A proline perches on the short turn between two strands of the target, a DUF2147 domain-containing protein from Paracoccaceae. Here a 71-residue minibinder is altered round by round against the surface around that turn. Every structure and effect described is computed, from comparisons of predicted interfaces, and none is measured.

Target sequence: MPYLQHPILVAAITFALWSGLAHGDGLPGLWVTGPDYKGQVGHVSISPCGGALCGTVTRAFDEAGQPVKTPNVGKRVIWDVTGTGDGRYEGLMHISQLGATVRGTFELNGPRLKVRGCLGPVCQAQTWTRVE

Starting binder: MSFEDLSPEEREEYREDFRRIIRFARRLARRLGQEVDFDEDKLGNEDEVERVEQFLERNLNLNLFDDDEEE

The predicted pose of the binder on its target:
Amino acid sequence: MPYLQHPILVAAITFALWSGLAHGDGLPGLWVTGPDYKGQVGHVSISPCGGALCGTVTRAFDEAGQPVKTPNVGKRVIWDVTGTGDGRYEGLMHISQLGATVRGTFELNGPRLKVRGCLGPVCQAQTWTRVE
Amino acid sequence: MSFEDLSPEEREEYREDFRRIIRFARRLARRLGQEVDFDEDKLGNEDEVERVEQFLERNLNLNLFDDDEEE
């Protein structure tokens, strides 16, 4: 392995790292979900995975806003997400209450993300809010 | 793409998906002590689809993940 440390290589590494943390540059980032039936919300981190985007639950909070420990933390809940233009994305989602993987669409609008999942003609949607 | 643009196999999957979610909605209604009259054969009826969607939104408030508390 070369030991040469060129200013260009250092700058490129630093720039790439900072670019990966930028807010508002598309779907990647940290998002807070809408509430579930118990009023709990989660944080979903969306990031590159295998040529697409994936979303993983990183934290969960109860109705009072207190952190909770839940088996959902660490689960990949969306995957194979790819852009279709104009802030729109398509991918797959797992709906555990249905025991099914469904097709999902994701539409960015500023700090908000409309997440929509359909099984046959029946669809449900939530709006997620960007944290980071 | 509309339902009529689907292949015969895709149409059957679409019908089965509708039946699956209707059966789920009926199970949820029973758990809540509610009576519902959803018809799993009314796939092409937009009013029926909307009724099911509204029921699920009001009573489940669906999320991508569930809290799997063991009880």

The proline is the target's P121. The binder's first helix lies along target L119 to V122 and reaches Q97 and L98, its second helix meets P121 to Q124, and the loop that follows spreads toward P35, N72 and W128. Each round alters the baseline, the best design so far.

## Round 1: position 17

Is the D17N variant predicted to bind more strongly or more weakly than the baseline? More weakly. In the first helix, D17 rests against target L119, while the asparagine variant cannot be placed reliably. The lost charge may matter, but no contacts are available to show how.

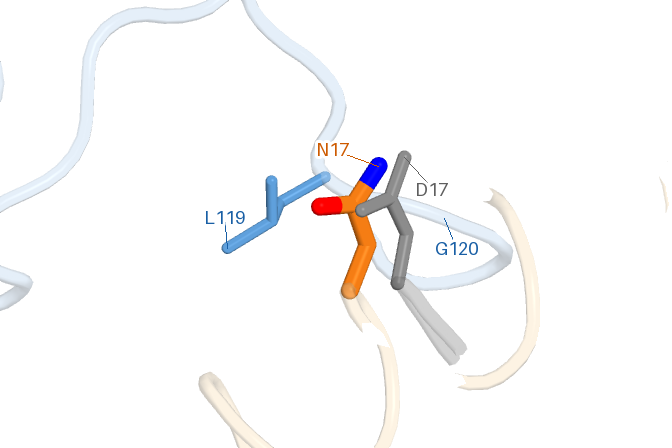
D17N beside target L119 and G120, with the old side chain gray, the new one orange and the target's residues blue. Dashes in these pictures mark polar contacts in a single prediction; some don't hold up in repeat predictions, and the text doesn't count them.

## Round 2: position 57

Can E57Q be regarded as beneficial for engaging the target? Yes, the prediction improves. In the second helix, E57 only grazes target Q124, whereas Q57 hydrogen-bonds to the backbone of A125. An amide can donate a hydrogen bond where a carboxylate cannot, which may help here. Binder N61 also gains a backbone bond to target Q126, and the variant becomes the baseline.

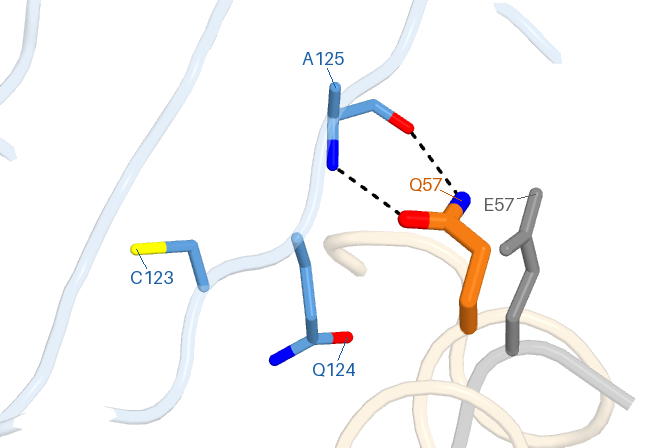
E57Q near target C123, Q124 and A125.

## Round 3: positions 60, 64, 66 and 70

Does predicted binding rise after L60Y, L64Y, D66Y and E70L? No, it falls. Among these loop residues, Y60 and L70 reach target Y37, and Y66 settles against Q40 to G42. However, Y64 trades target V77 and W128 for I95, and position 66 gives up its salt bridge to K75 and bonds to N72 and S96. The new contacts apparently fail to repay the old, though no single substitution can be blamed.

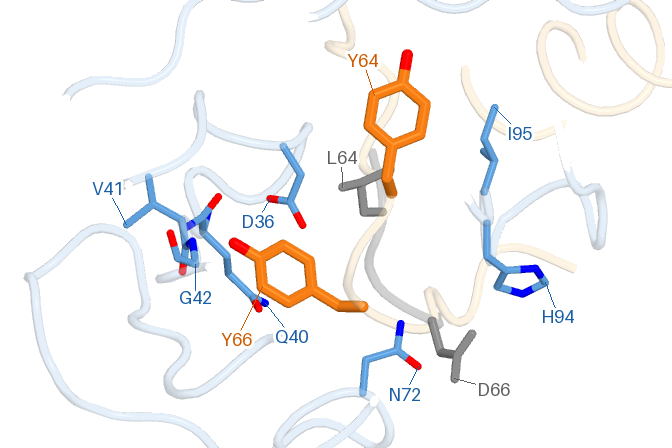
D66Y and L64Y among target D36, Q40 to G42, N72, H94 and I95.

## Round 4: position 24

Is F24Q expected to make a stronger or weaker binder? A weaker one. The ring of F24, in the first helix, covers target Q97 and L98, while glutamine touches only L98. Binder D66 also loses its bond to target S96. Reduced coverage of this small target helix is a plausible cause.

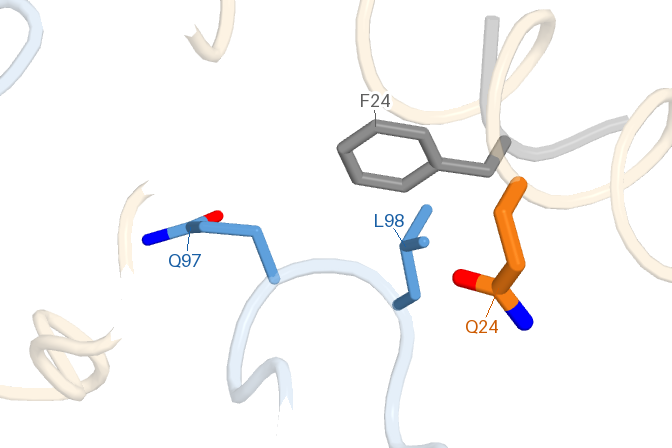
F24Q facing target Q97 and L98.

## Round 5: positions 14, 61 and 62

Can Y14W, N61G and L62W be counted as helpful together? Yes, they improve predicted binding and are carried forward. W14 keeps tyrosine's place on target G120 and P121. In the loop, G61 gives up bonds to target P35 and Q126, while W62 touches fewer residues than leucine did but adds L98. Binder R20 now bonds to the backbone of target L98 and G99. Glycine may let the loop accommodate the larger ring, but the credit belongs to the group.

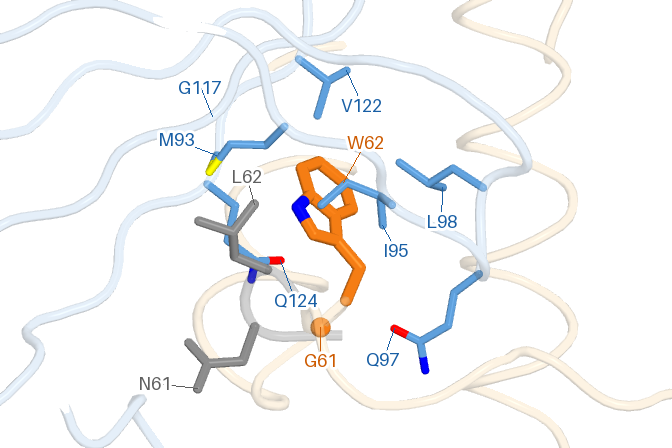
L62W and N61G near target M93, I95, Q97, L98, V122 and Q124.

## Round 6: position 65

Does modelled binding rise after F65I? No, it stays about flat, and the baseline stands. Isoleucine loses contact with target D36 but still lies against Q40 to G42 and V57, with the same backbone bonds to T70 and N72. A smaller hydrophobic side chain seems sufficient at this loop position.

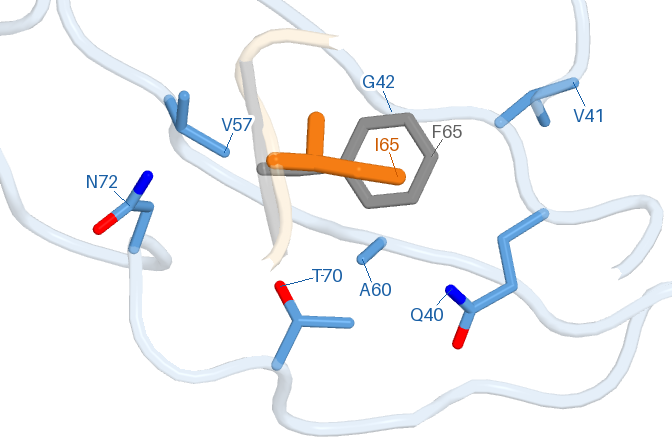
F65I against target Q40 to G42, V57, T70 and N72.

## Round 7: position 53

Is the E53A variant predicted to be stronger or weaker? Much weaker. From the second helix, E53 lies against target V122 and hydrogen-bonds to the backbone of C123. Alanine does neither, offering only a backbone bond to Q124, and binder R20 and R27 lose their bonds to the target too. The glutamate probably anchors the helix on the strand's edge, where a carboxylate can accept a backbone hydrogen bond.

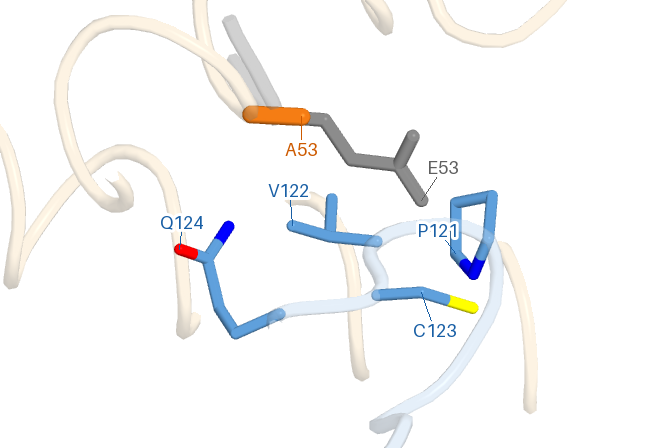
E53A beside target P121 to Q124.

## Round 8: positions 20, 62 and 65

Can R20I, W62F and F65E be regarded as beneficial? No, they are predicted to be highly detrimental, and the binder shifts position. I20 exchanges arginine's hydrogen bonds for contact with target L119. F62 leaves target I95, L98 and Q124 for Q126, and E65 finds no lasting partner. A charge in a largely hydrophobic site is a natural suspect, but the substitutions are not separated.

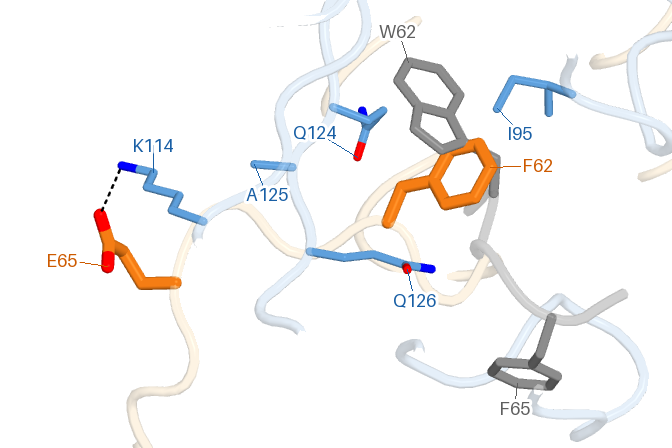
F65E and W62F near target I95, K114 and Q124 to Q126, with the old binder laid onto the new pose.

## Round 9: position 57

Does predicted binding rise after Q57M? No, it is essentially unchanged, so glutamine stays. Methionine cannot make the bond to target A125 and merely brushes Q124. That bond alone therefore seems not to explain round 2. Removing the negative charge, which both replacements do, may matter more.

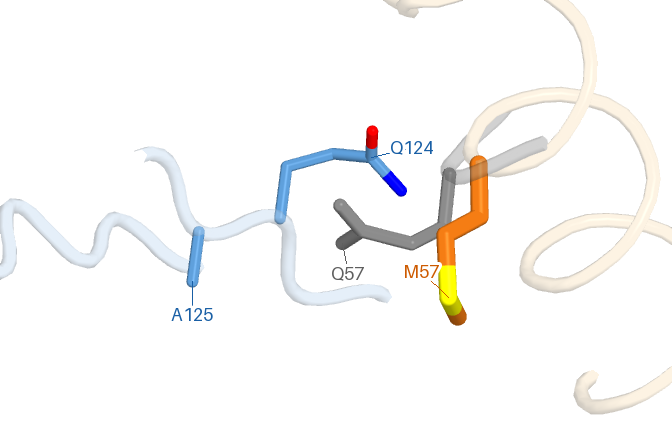
Q57M next to target Q124 and A125.

## Round 10: positions 28, 31 and 53

Do L28M, R31Q and E53A give a stronger or weaker predicted binder? A far weaker one. In the first helix, M28 and Q31 stay on target Y37, and Q31 adds a hydrogen bond to it. A53 again loses target V122 and C123. Since E53A causes a large drop by itself, it is the likely cause here.

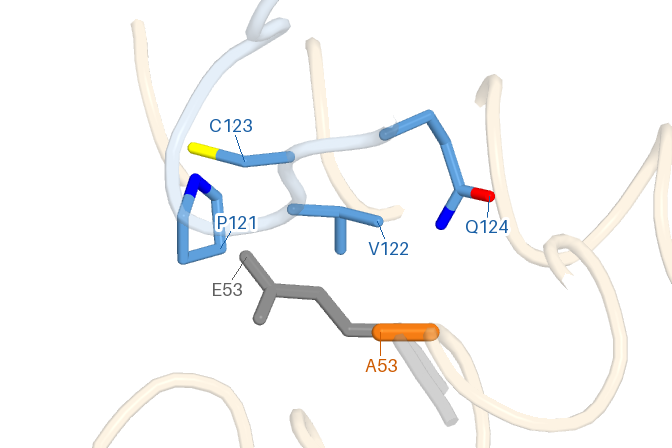
E53A alongside target P121 to Q124.

## Round 11: position 20

Can R20Y be considered an aid to binding? No, it is predicted to be inconsequential and is not kept. Tyrosine preserves the bonds to the backbone of target L98 and G99 and adds contact with A100 and L119. Further along the helix, binder L28 and R31 leave target Y37, so gains and losses may cancel.

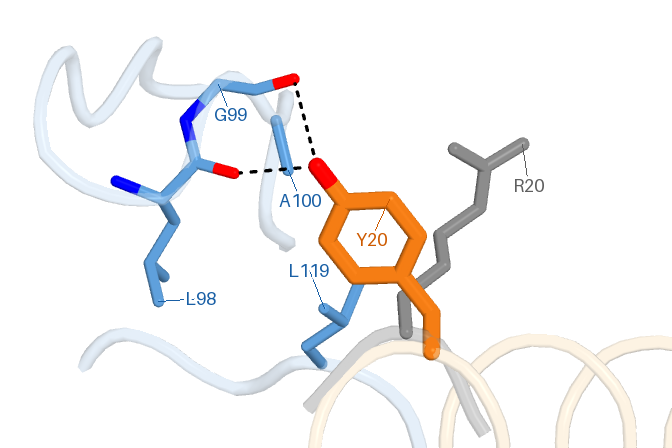
R20Y near target L98 to A100 and L119, with the old binder laid onto the new pose.

## Round 12: position 67

Does computed binding rise after D67E? No, it falls. In the loop, D67 touches target P71 and S96, while glutamate keeps only S96. Binder R20 also loses its bond to target G99. The charge is the same, so the extra length probably fits less well.

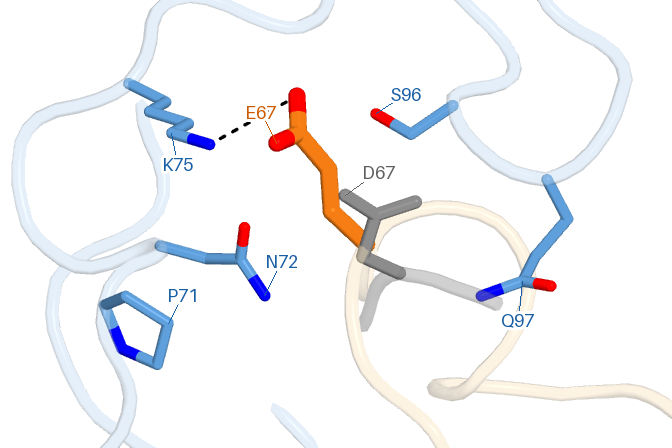
D67E among target P71, N72, K75, S96 and Q97.

## Round 13: position 24

Is the F24L variant expected to be stronger or weaker? Weaker. Like glutamine in round 4, leucine keeps target L98 but loses Q97, and binder R20 and R27 lose their bonds to the target backbone nearby. Hydrophobicity alone appears insufficient, and reaching both residues may be what counts.

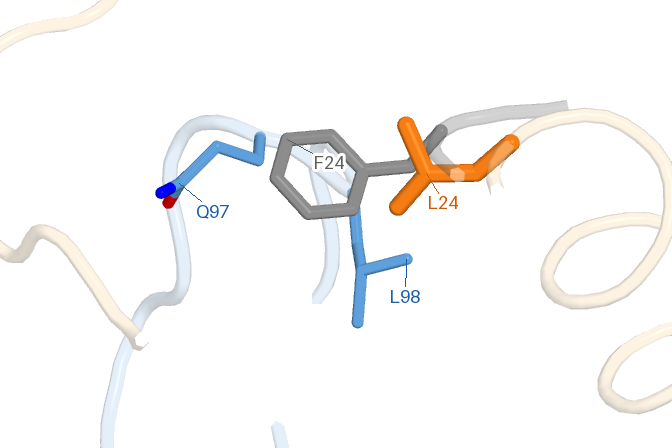
F24L opposite target Q97 and L98.

## Round 14: position 60

Can L60G be regarded as beneficial? Yes, it improves the prediction and becomes the baseline. L60 lies against target P35 to Y37, whereas glycine only skims those residues, Q124 and Q126. Binder N63 and D66 also lose polar contacts. The contacts do not explain the gain, though a second glycine might let the loop settle with less strain.

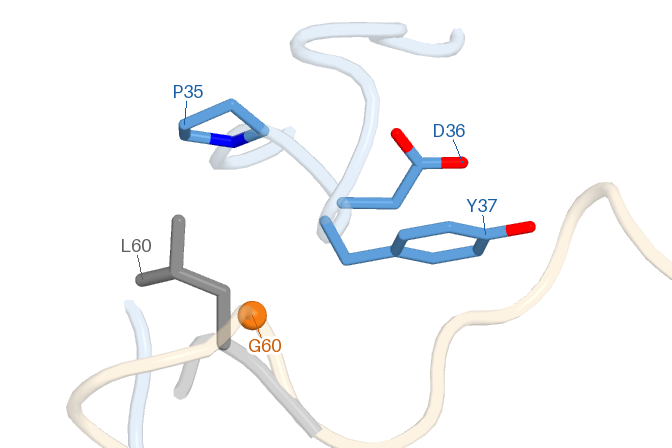
L60G beside target P35, D36 and Y37.

## Round 15: position 17

Does predicted binding rise after D17E? No, it holds level, and aspartate remains. Both acids touch target L119 and G120 and hydrogen-bond to the G120 backbone. Taken with round 1, this suggests that the carboxylate matters more than its reach.

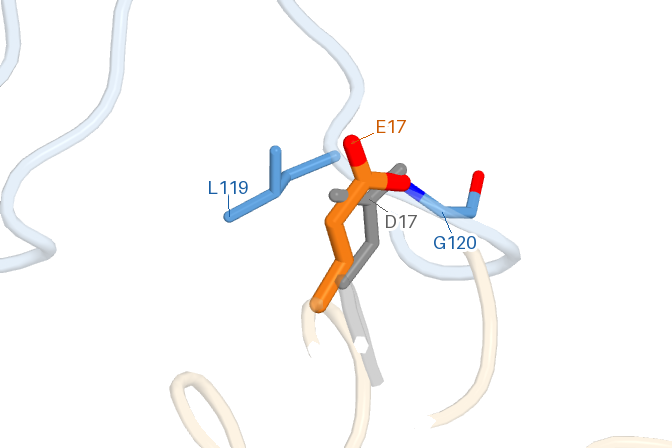
D17E at target L119 and G120.

## Round 16: position 27

Is R27H predicted to make a stronger or weaker binder? Neither, it is about on par, and arginine stays. R27 reaches from the first helix to the backbone of target Q97, while the shorter histidine makes no lasting contact. That bond seems to contribute little.

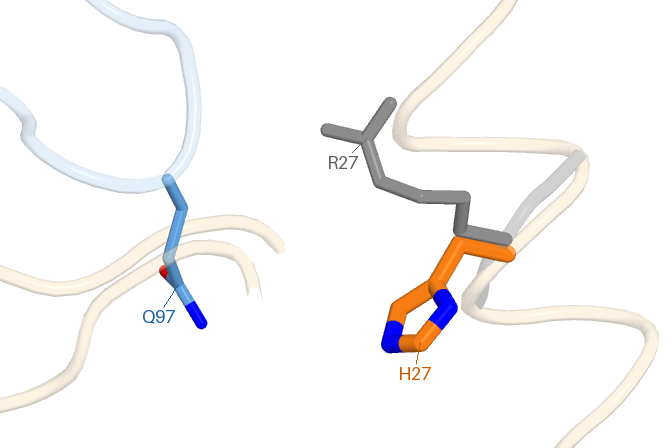
R27H near target Q97.

## Round 17: positions 20, 21, 24 and 65

Can R20I, I21V, F24Q and F65I be counted as beneficial together? Yes, predicted binding improves, and all four are carried forward. I20 replaces hydrogen bonds with hydrophobic contact on target L98 and L119, V21 stays on L119 and V122, and I65 retains its backbone bonds. Binder E53 and Q57 gain backbone bonds to target Q124, and W62 reaches C118.

Unlike in round 4, Q24 touches both target Q97 and L98. Its effect may depend on its neighbors, or the other substitutions may outweigh a cost.

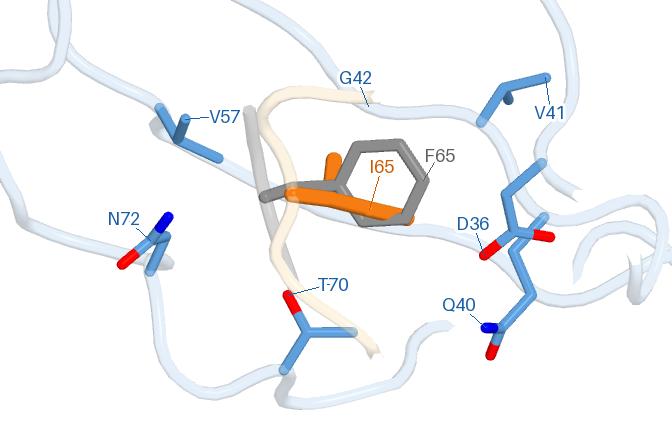
F65I among target D36, Q40 to G42, V57, T70 and N72.

## Round 18: positions 21, 49, 61 and 69

Does modelled binding rise after V21T, V49I, G61D and E69Q? No, it falls sharply. T21 stays on target L119 and V122, and I49 on P121. In the loop, D61 meets target D36, and Q69 bonds to the backbone of S96 and Q97, but binder Q24 loses target Q97. A hydroxyl on a hydrophobic patch and two acids side by side are both plausible costs, though neither is isolated.

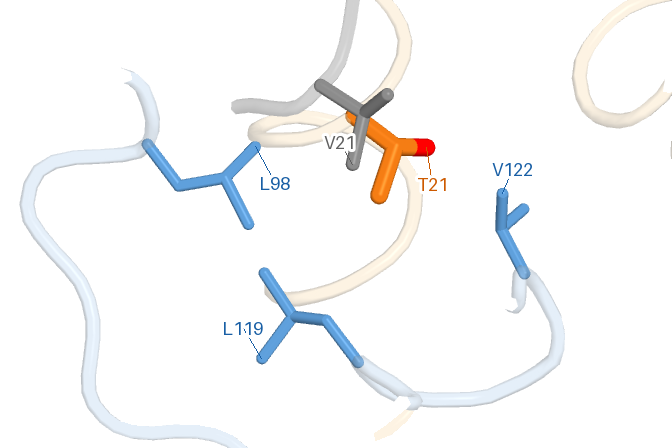
V21T against target L98, L119 and V122.

## Round 19: positions 43, 49, 57 and 60

Do L43D, V49M, Q57Y and G60L yield a stronger or weaker predicted binder? A much weaker one, with no dependable placement on the target. In the baseline, L43 grazes target P121, V49 rests on it, Q57 bonds to Q124 and A125, and G60 bonds through its backbone to Q126. G60L reverses the helpful change of round 14, but the contacts cannot apportion the loss.

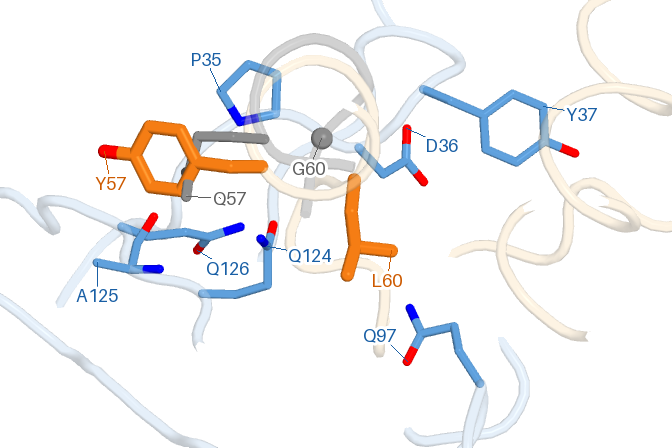
G60L and Q57Y near target P35 to Y37, Q97 and Q124 to Q126, with the variant laid onto the earlier design's pose.

## What the target wants

The best design comes from round 17 and carries Y14W, R20I, I21V, F24Q, E57Q, L60G, N61G, L62W and F65I. It has a confidently modelled interface and is predicted to bind far better than the start.

Final binder: MSFEDLSPEEREEWREDFRIVIRQARRLARRLGQEVDFDEDKLGNEDEVERVEQFLQRNGGWNLIDDDEEE

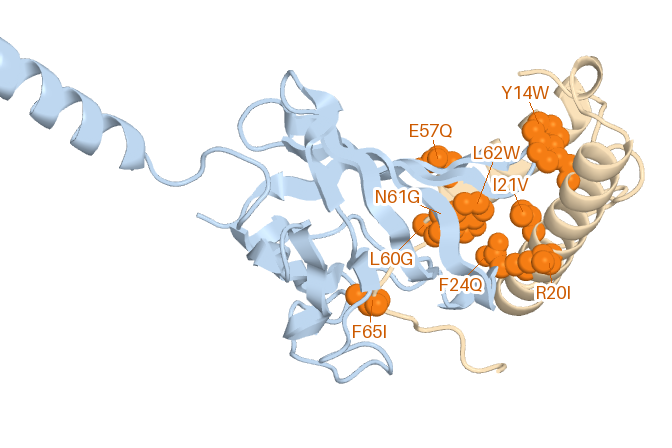
The whole final complex, with the target pale blue, the binder pale orange and side chains that differ from the start as orange spheres.

The predictions favor hydrophobic cover for target L98 and L119 to V122, supplied by binder W14, F18, I20, V21, V49 and W62. They favor glutamate at binder position 53, bonded to the backbone of target C123, either acid at 17, and glutamine or methionine at 57. Position 24 does best when it reaches both target Q97 and L98.

In the binder's loop, they favor glycine at 60, aspartate over glutamate at 67, and phenylalanine or isoleucine at 65, with backbone bonds to target T70 and N72. G61 and W62 have support as part of a group, and L64 holds contact with target V77 and W128.

Above all, the predictions argue against trimming E53 to alanine. They also disfavor asparagine at 17 and replacing F24 alone with leucine or glutamine, and, more tentatively, acids at 61 or 65 and a polar side chain at 21.